Biochemist: The target is formaldehyde-activating enzyme from an Actinomycetes bacterium.

Target sequence: MMQLGESFVGDGQNAAHLNTVVGEREGPVGTAWATALATPREGHSAFVVVAQPNVPVKPFTLFVNKATISSERHGTLTWGAGQIGVAAGVLHAVREGVFQGLDLEALVILAAVWIDPLADDEEEVYENNRISMLNALRNGSVNAPSVDAIHEASSNLGNGFYVPTQAKESRS

Starting minibinder: DDLEAYLEQFKKAVKAGDMEMALILLNIMIAYANQHPDEENSEEIRETLEEAKAEIEKRFFGR

In silico complex, binder last:
Amino acid sequence: MMQLGESFVGDGQNAAHLNTVVGEREGPVGTAWATALATPREGHSAFVVVAQPNVPVKPFTLFVNKATISSERHGTLTWGAGQIGVAAGVLHAVREGVFQGLDLEALVILAAVWIDPLADDEEEVYENNRISMLNALRNGSVNAPSVDAIHEASSNLGNGFYVPTQAKESRS
Amino acid sequence: DDLEAYLEQFKKAVKAGDMEMALILLNIMIAYANQHPDEENSEEIRETLEEAKAEIEKRFFGR
């Protein structure tokens, strides 16, 4: 089983962008989860998502920072507000039944999380990442590729788009 | 199938410059290949993915 999610929330330097992969703990996603935790790179350090010290969320969730950590503030926003936002997002998804019918102990989540090096608002980073994580997990649970969903939404909003009037007038 | 879906997301991540997501997807695909050694071309696929992983690590993370 595999669920791939993606969500963008907010604008500017405090915006959230998450990609999620949900899979079986004993399958390829579980192996990749363990590999990511065991192989840190300069400015990139995976972290087991916790709701409180020593209390990991379930499914077990690994936070992987997309942006290379560039300062103490960037690191604090990433592993502080960003991480706890992701934790809150997982808890919310579980509470609303995103994983209904699934064994939370048999699943893992990989979350690739963008926190902008210029981020400067802890409360906004927390809330945007909470919502983005929840949305990404929802999207993954219905097997909706984010690109395909965007293209379908753009098609359905086509009534707001028109043939450029300038192109038609230049022919007349 | 699952491998095709991972590959499409990997290509998307690379095009977007999202190298952490690209590495996550490579590790998943490598693990898949290792866990399905009887599937057609599994070893060749794994070797290709390991080479791509090494190139990304060298170019974007370790050099």
């Amino acid at each position: 089983m595999m669920q791939l999610g993606e969500s963008f929330v907010g604008d500017g330097q405090n915006a959230a962008h998450l990609n999620t992969v949900v899979g079986e703990r004993e399958g390829p996603v579980g192996t990749a989860w363990a590999t990511a935790l065991a192989t840190p790179r300069e400015g990139h350090s995976a972290f087991v998502v916790v709701a409180q010290p020593n209390v990991p969320v379930k499914p077990f969730t690994l936070f992987v920072n997309k942006a290379t950590i560039s300062s103490e503030r960037h690191g604090t926003l990433t592993w502080g507000a960003g991480q706890i936002g992701v934790a809150a997002g997982v808890l919310h998804a579980v509470r609303e039944g995103v994983f209904q019918g699934l064994d939370l102990e048999a699943l893992v989540i990989l979350a690739a999380v963008w926190i902008d090096p210029l981020a400067d608002d802890e409360e906004e980073v927390y809330e945007n990442n909470r919502i983005s994580m929840l949305n990404a997990l929802r999207n993954g649970s219905v097997n909706a590729p984010s690109v395909d969903a965007i293209h379908e939404a753009s098609s359905n909003l086509g009534n707001g788009f028109y043939v450029p009037t300038q192109a038609k007038e230049s022919r007349s | 199938d699952d491998l095709e879906a991972y590959l499409e997301q990997f290509k998307k991540a690379v095009k977007a410059g999202d190298m952490e997501m690209a590495l996550i997807l490579l590790n998943i695909m490598i693990a898949y290949a290792n866990q399905h050694p009887d599937e057609e071309n599994s070893e060749e696929i794994r070797e290709t993915l390991e080479e791509a992983k090494a190139e990304i690590e060298k170019r974007f993370f370790g050099r």

Structural biologist: All structures and effects on binding here are computed, not measured.

Biochemist: What does Q9Y/I28L do to the binder?

Structural biologist: It is expected to hurt. Y9 rests on the target's L4, as the glutamine does. In helix 2, L28 keeps the target's P28, V29 and A32 but trades V21 for M2, and the binder shifts. Neither substitution can be blamed separately.

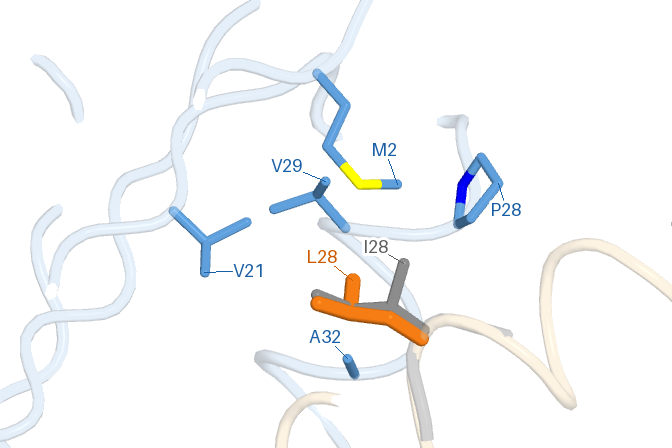
I28L near target M2, V21 and V29, with the old binder overlaid on the new pose: old side chain gray, new orange, target blue. The close-ups each come from a single predicted structure, whose polar contacts are dashed; the text follows the consensus of the predictions, so the two can differ.

Biochemist: And D2F/K12F, in helix 1?

Structural biologist: This mutant is predicted to destabilize the complex. F2 packs against the target's M2, and F12 reaches its L157, but the salt bridge to target E6 disappears. That loss may outweigh the added hydrophobic contact.

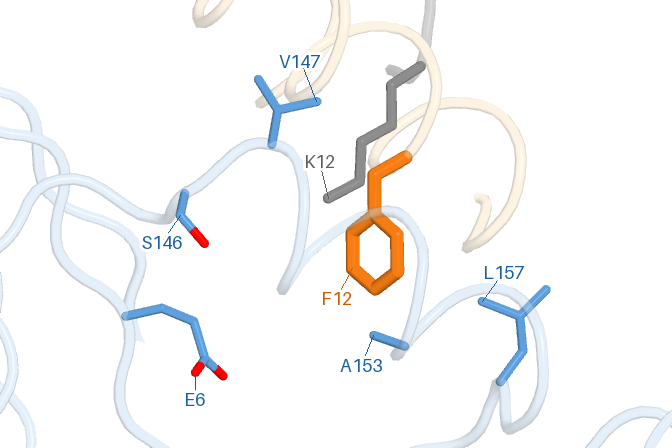
K12F with target E6 and L157.

Biochemist: What about A31R?

Structural biologist: It is expected to hurt badly. The alanine nestles against the target's P28 and T31, whereas arginine yields no reliable binding arrangement. There is probably too little room for a long, charged side chain.

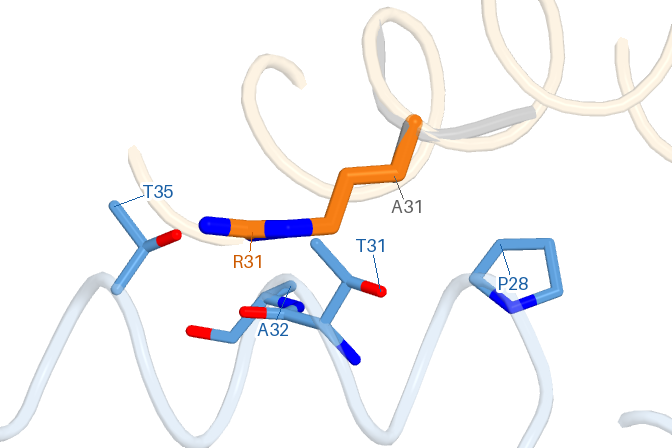
A31R laid onto the earlier pose, near target P28 and T31.

Biochemist: How does Q35M fare?

Structural biologist: Little change is predicted. Methionine gives up glutamine's hydrogen bond to the target's T31, keeps its P28 and adds G27, with a shift in pose. The extra packing may compensate for the bond.

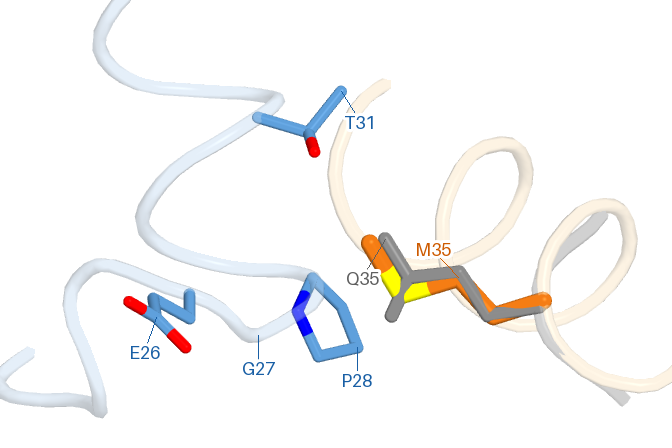
Q35M with target G27, P28 and T31.

Biochemist: And M21F?

Structural biologist: It is expected neither to help nor to hurt. The binder moves, and the ring extends the methionine's contact with target N19 to V21 and A112 on the target's strands. The contacts don't explain why this brings no gain.

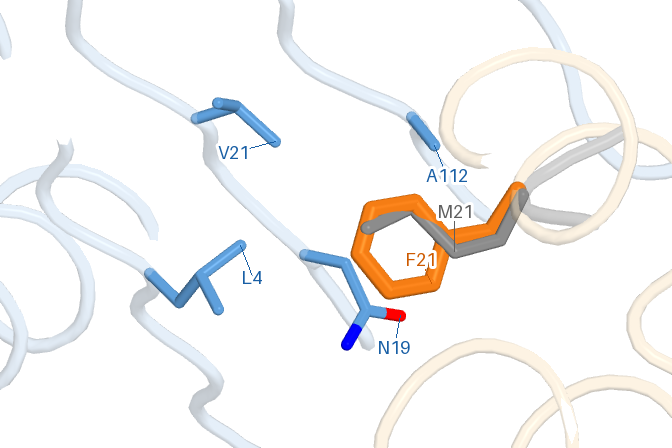
M21F with target N19, V21 and A112.

Biochemist: What happens with I28V?

Structural biologist: Predicted stability stays about level. The shorter valine holds the target's V29 and A32 but loses V21 and P28. The binder's Y6 and M21 pick up target V21 and A112, respectively, perhaps making up the difference.

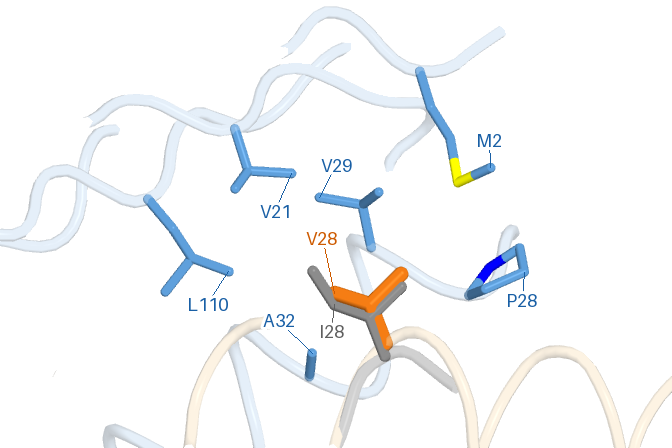
I28V with target V21, P28, V29 and A32.

Biochemist: And A5R?

Structural biologist: It should make little difference. Arginine keeps alanine's packing against the target's M2 and adds a hydrogen bond to that residue's backbone. Near a chain end, such a bond may be little better than one to water.

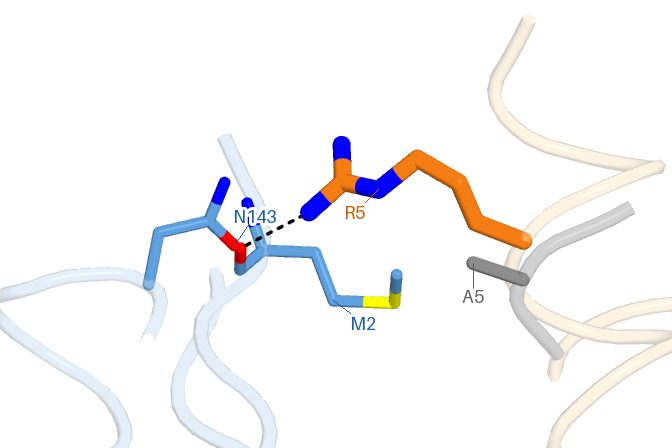
A5R with target M2 and N143.

Biochemist: What about Q35R?

Structural biologist: The predicted effect is neutral. Arginine retains the hydrogen bond to the target's T31 and adds bonds to the backbone of its E26 and G27, while the binder's I28 loses target P28. Position 35 seems tolerant.

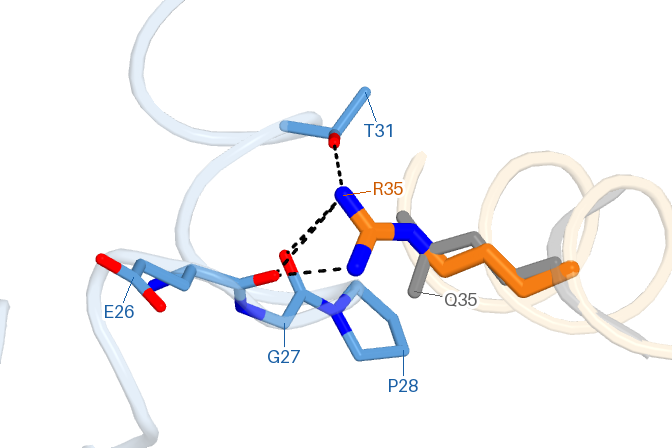
Q35R with target E26, G27, P28 and T31.

Biochemist: How does I28S/F61E compare?

Structural biologist: It is predicted to destabilize the complex severely, leaving no trustworthy pose. I28 normally covers the target's nonpolar patch around V29, and F61 in helix 3 lies against target R41 and H44. Making both polar plausibly removes essential packing, though their shares are unknown.

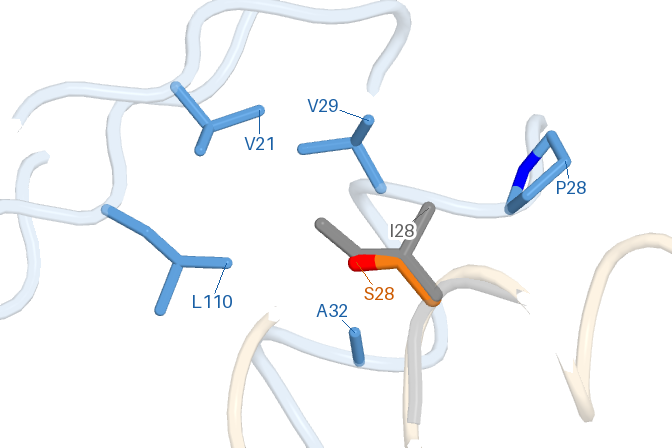
I28S laid onto the earlier pose, near target V21, P28, V29 and A32.

Biochemist: And L23D?

Structural biologist: This substitution is expected to hurt. Leucine only grazes the target's R41, while aspartate forms a salt bridge with it. However, the binder's F61 loses target H44, and stripping water from the new charge may cost more than the bridge returns.

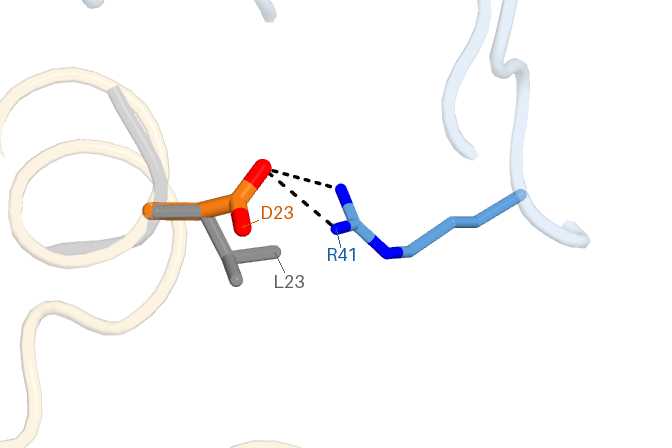
L23D with target R41.

Biochemist: What does E20D/A31S do?

Structural biologist: Strong destabilization is predicted, with no dependable placement of the binder. E20 pairs with the target's R41, hydrogen-bonds to its H44 and packs against H44, V64 and K66. Aspartate may be too short for that packing, or serine may suit the spot beside target P28 poorly.

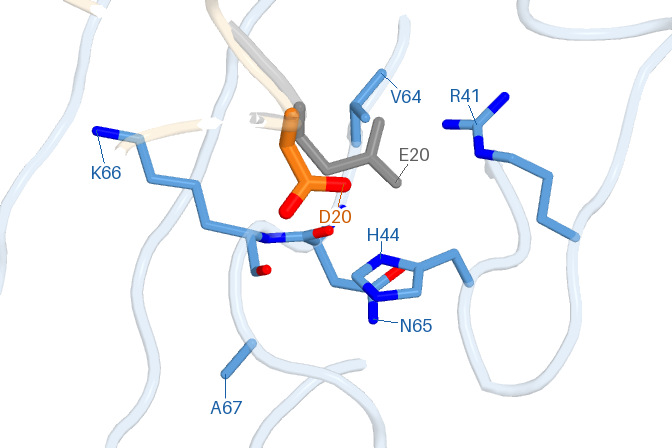
E20D laid onto the earlier pose, near target R41, H44, V64 and K66.

Biochemist: And K12I/I24F?

Structural biologist: The pair is expected to hurt greatly. I12 exchanges the salt bridge to target E6 for contact with I150. F24 reaches beyond target V64 to L110, A111 and A112. The binder shifts, its D18 and E20 losing packing against target K66 and H44, respectively. Either the ring's bulk or the lost charge could be responsible.

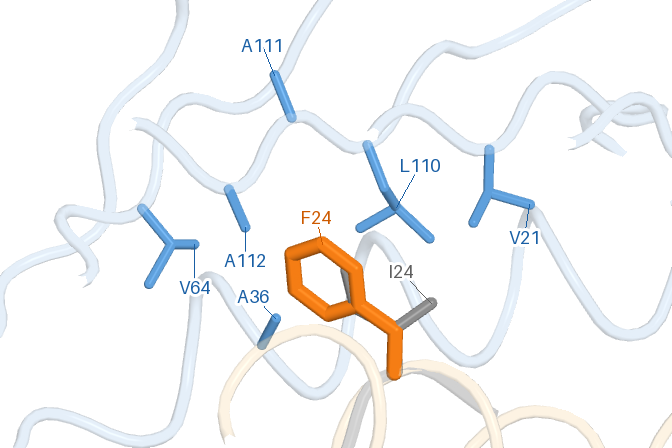
I24F near target V64, L110 and A112, with the old binder overlaid on the new pose.

Biochemist: What about I28F?

Structural biologist: It is predicted to destabilize the complex sharply, and no convincing pose emerges. Since valine is tolerated, the site by the target's V29 and A32 seems to accept a compact aliphatic group but lack space for a ring.

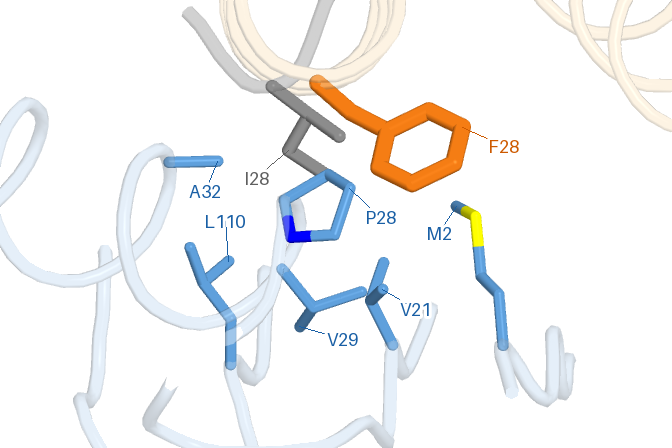
I28F with target V21, P28, V29 and A32.

Biochemist: How does E20I fare?

Structural biologist: It is expected to help, and becomes the baseline. Isoleucine surrenders the salt bridge to target R41 and the hydrogen bond to H44, but still packs against H44, V64 and K66. The pose shifts, and the binder's E57 takes over the pairing with R41. Position 20 apparently benefits more from nonpolar packing than from charge.

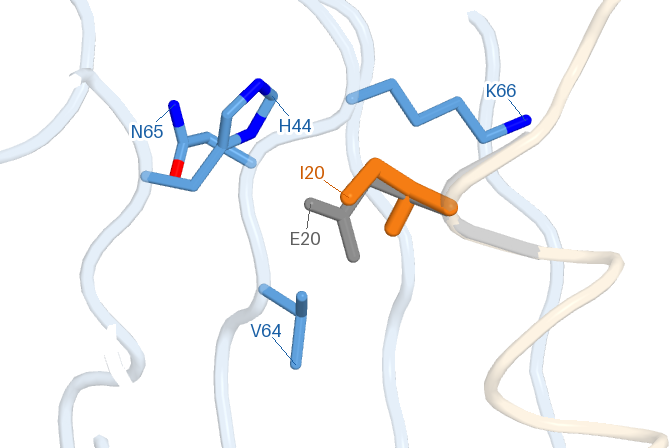
E20I near target H44, V64 and K66, with the old binder overlaid on the new pose.

Biochemist: And E44M/F61Y on that baseline?

Structural biologist: Together they are predicted to destabilize the complex. Binder position 44 makes no lasting target contact either way. Y61 hydrogen-bonds to the target's R41 but leaves its H44, which the binder's F60 picks up as the pose moves. The hydroxyl may disturb the fit, though E44M could contribute.

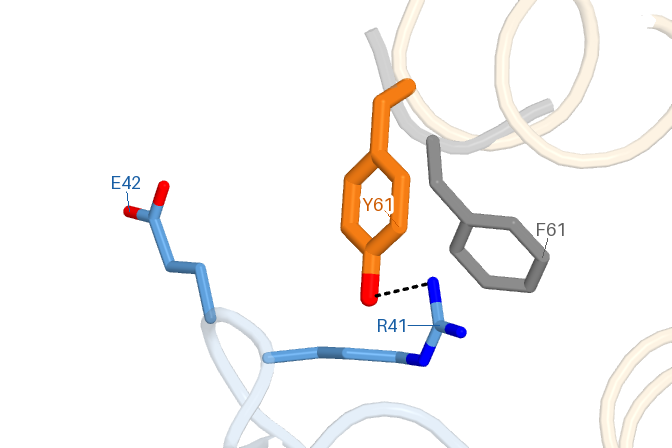
F61Y near target R41 and E42, with the old binder overlaid on the new pose.

Biochemist: What about L23I/E57I?

Structural biologist: This mutant is expected to hurt considerably. Position 23 loses its faint contact with the target's R41, I57 merely packs against that arginine, and the binder shifts. With both E20 and E57 gone, R41 probably misses an acidic partner, although L23I may also matter.

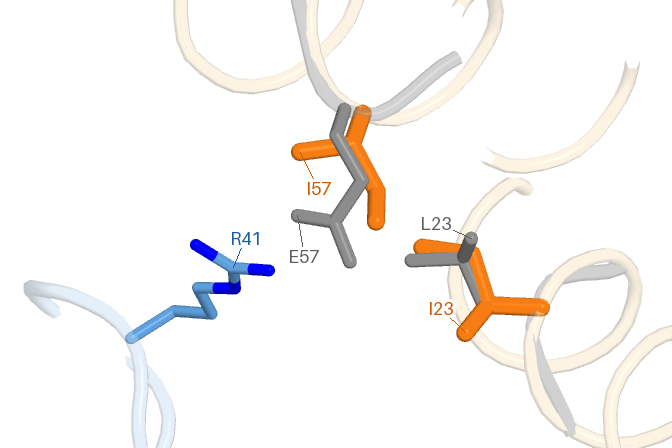
L23I/E57I with target R41.

Biochemist: And Q35M, now alongside I20?

Structural biologist: Again, no appreciable change is predicted. Methionine packs against the target's G27 and P28 without bonding to T31, so that hydrogen bond looks dispensable.

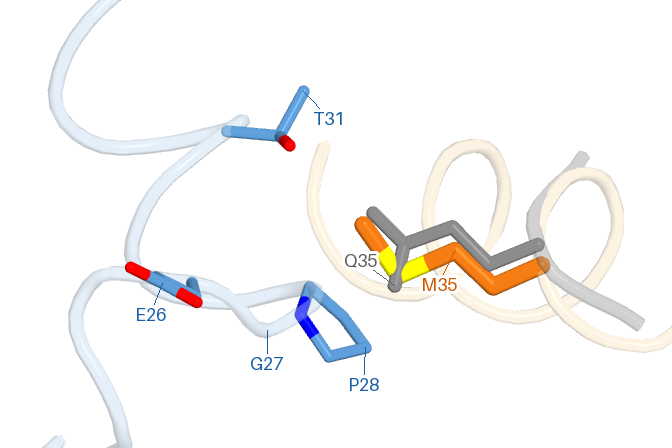
Q35M with target G27, P28 and T31.

Biochemist: What does D1G/M19Q do?

Structural biologist: It is expected to hurt, though neither position touches the target steadily, before or after. The pose shifts, with the binder's Q9 gaining target L4 and its D2 losing target M2. These contacts offer no clear explanation.

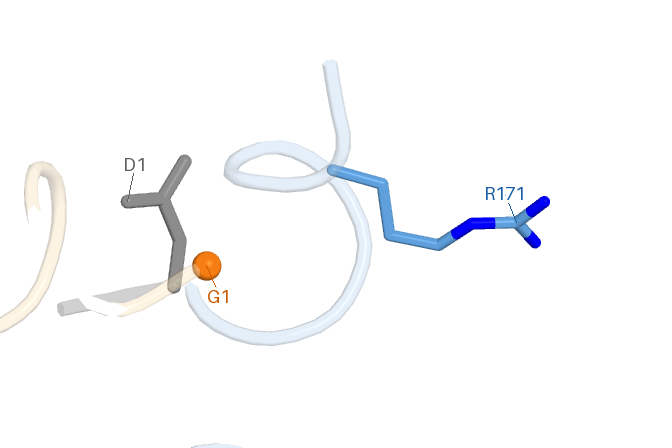
D1G with target R171.

Biochemist: And N27D/I45L?

Structural biologist: The pair is predicted to stabilize the complex and is carried forward. In helix 2, D27 keeps asparagine's contact with the target's A32 and adds T35, while the binder's L23 settles against target R41. Position 45 stays off the interface but might influence the binder's own packing, so neither substitution gets sole credit.

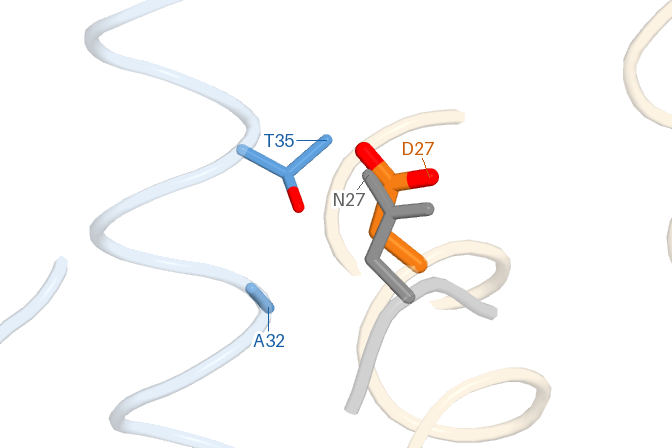
N27D with target A32 and T35.

Biochemist: Which design comes out best overall?

Structural biologist: E20I/N27D/I45L, which is predicted to bind better than the starting design, with a confidently modelled interface.

Its sequence: DDLEAYLEQFKKAVKAGDMIMALILLDIMIAYANQHPDEENSEELRETLEEAKAEIEKRFFGR

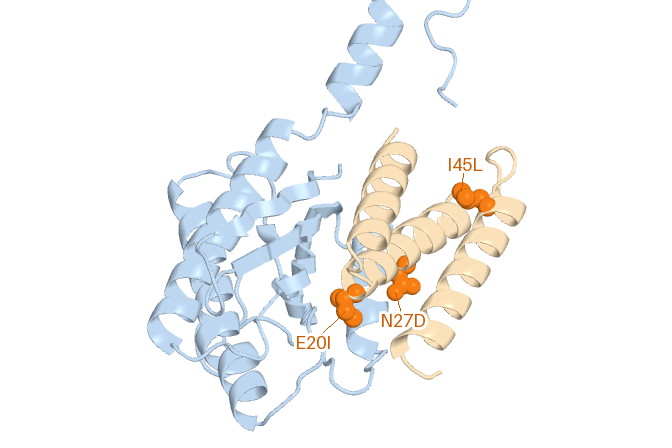
The final complex, with the target pale blue, the binder pale orange and side chains that differ from the start as orange spheres.

Biochemist: So what does this target want from a binder?

Structural biologist: The predictions favor compact side chains along helix 2: isoleucine at 20 against the target's H44, V64, N65 and K66, isoleucine or valine at 28 against its V29 and A32, and alanine at 31 beside its P28. Aspartate at 27 is favored in combination with leucine at 45.

They also support keeping the binder's I24 on target V64, L23 and F61 by target R41, and the salt bridges from K12 to target E6 and E57 to target R41, though most of that evidence comes from paired substitutions. Binder positions 5, 21 and 35 tolerate the replacements tried, without benefit. Avoid a ring at 28, arginine at 31 and aspartate at 23, and treat a ring at 24 or polar replacements at 28 and 61 with caution. Extra contacts alone do not reliably improve predicted binding.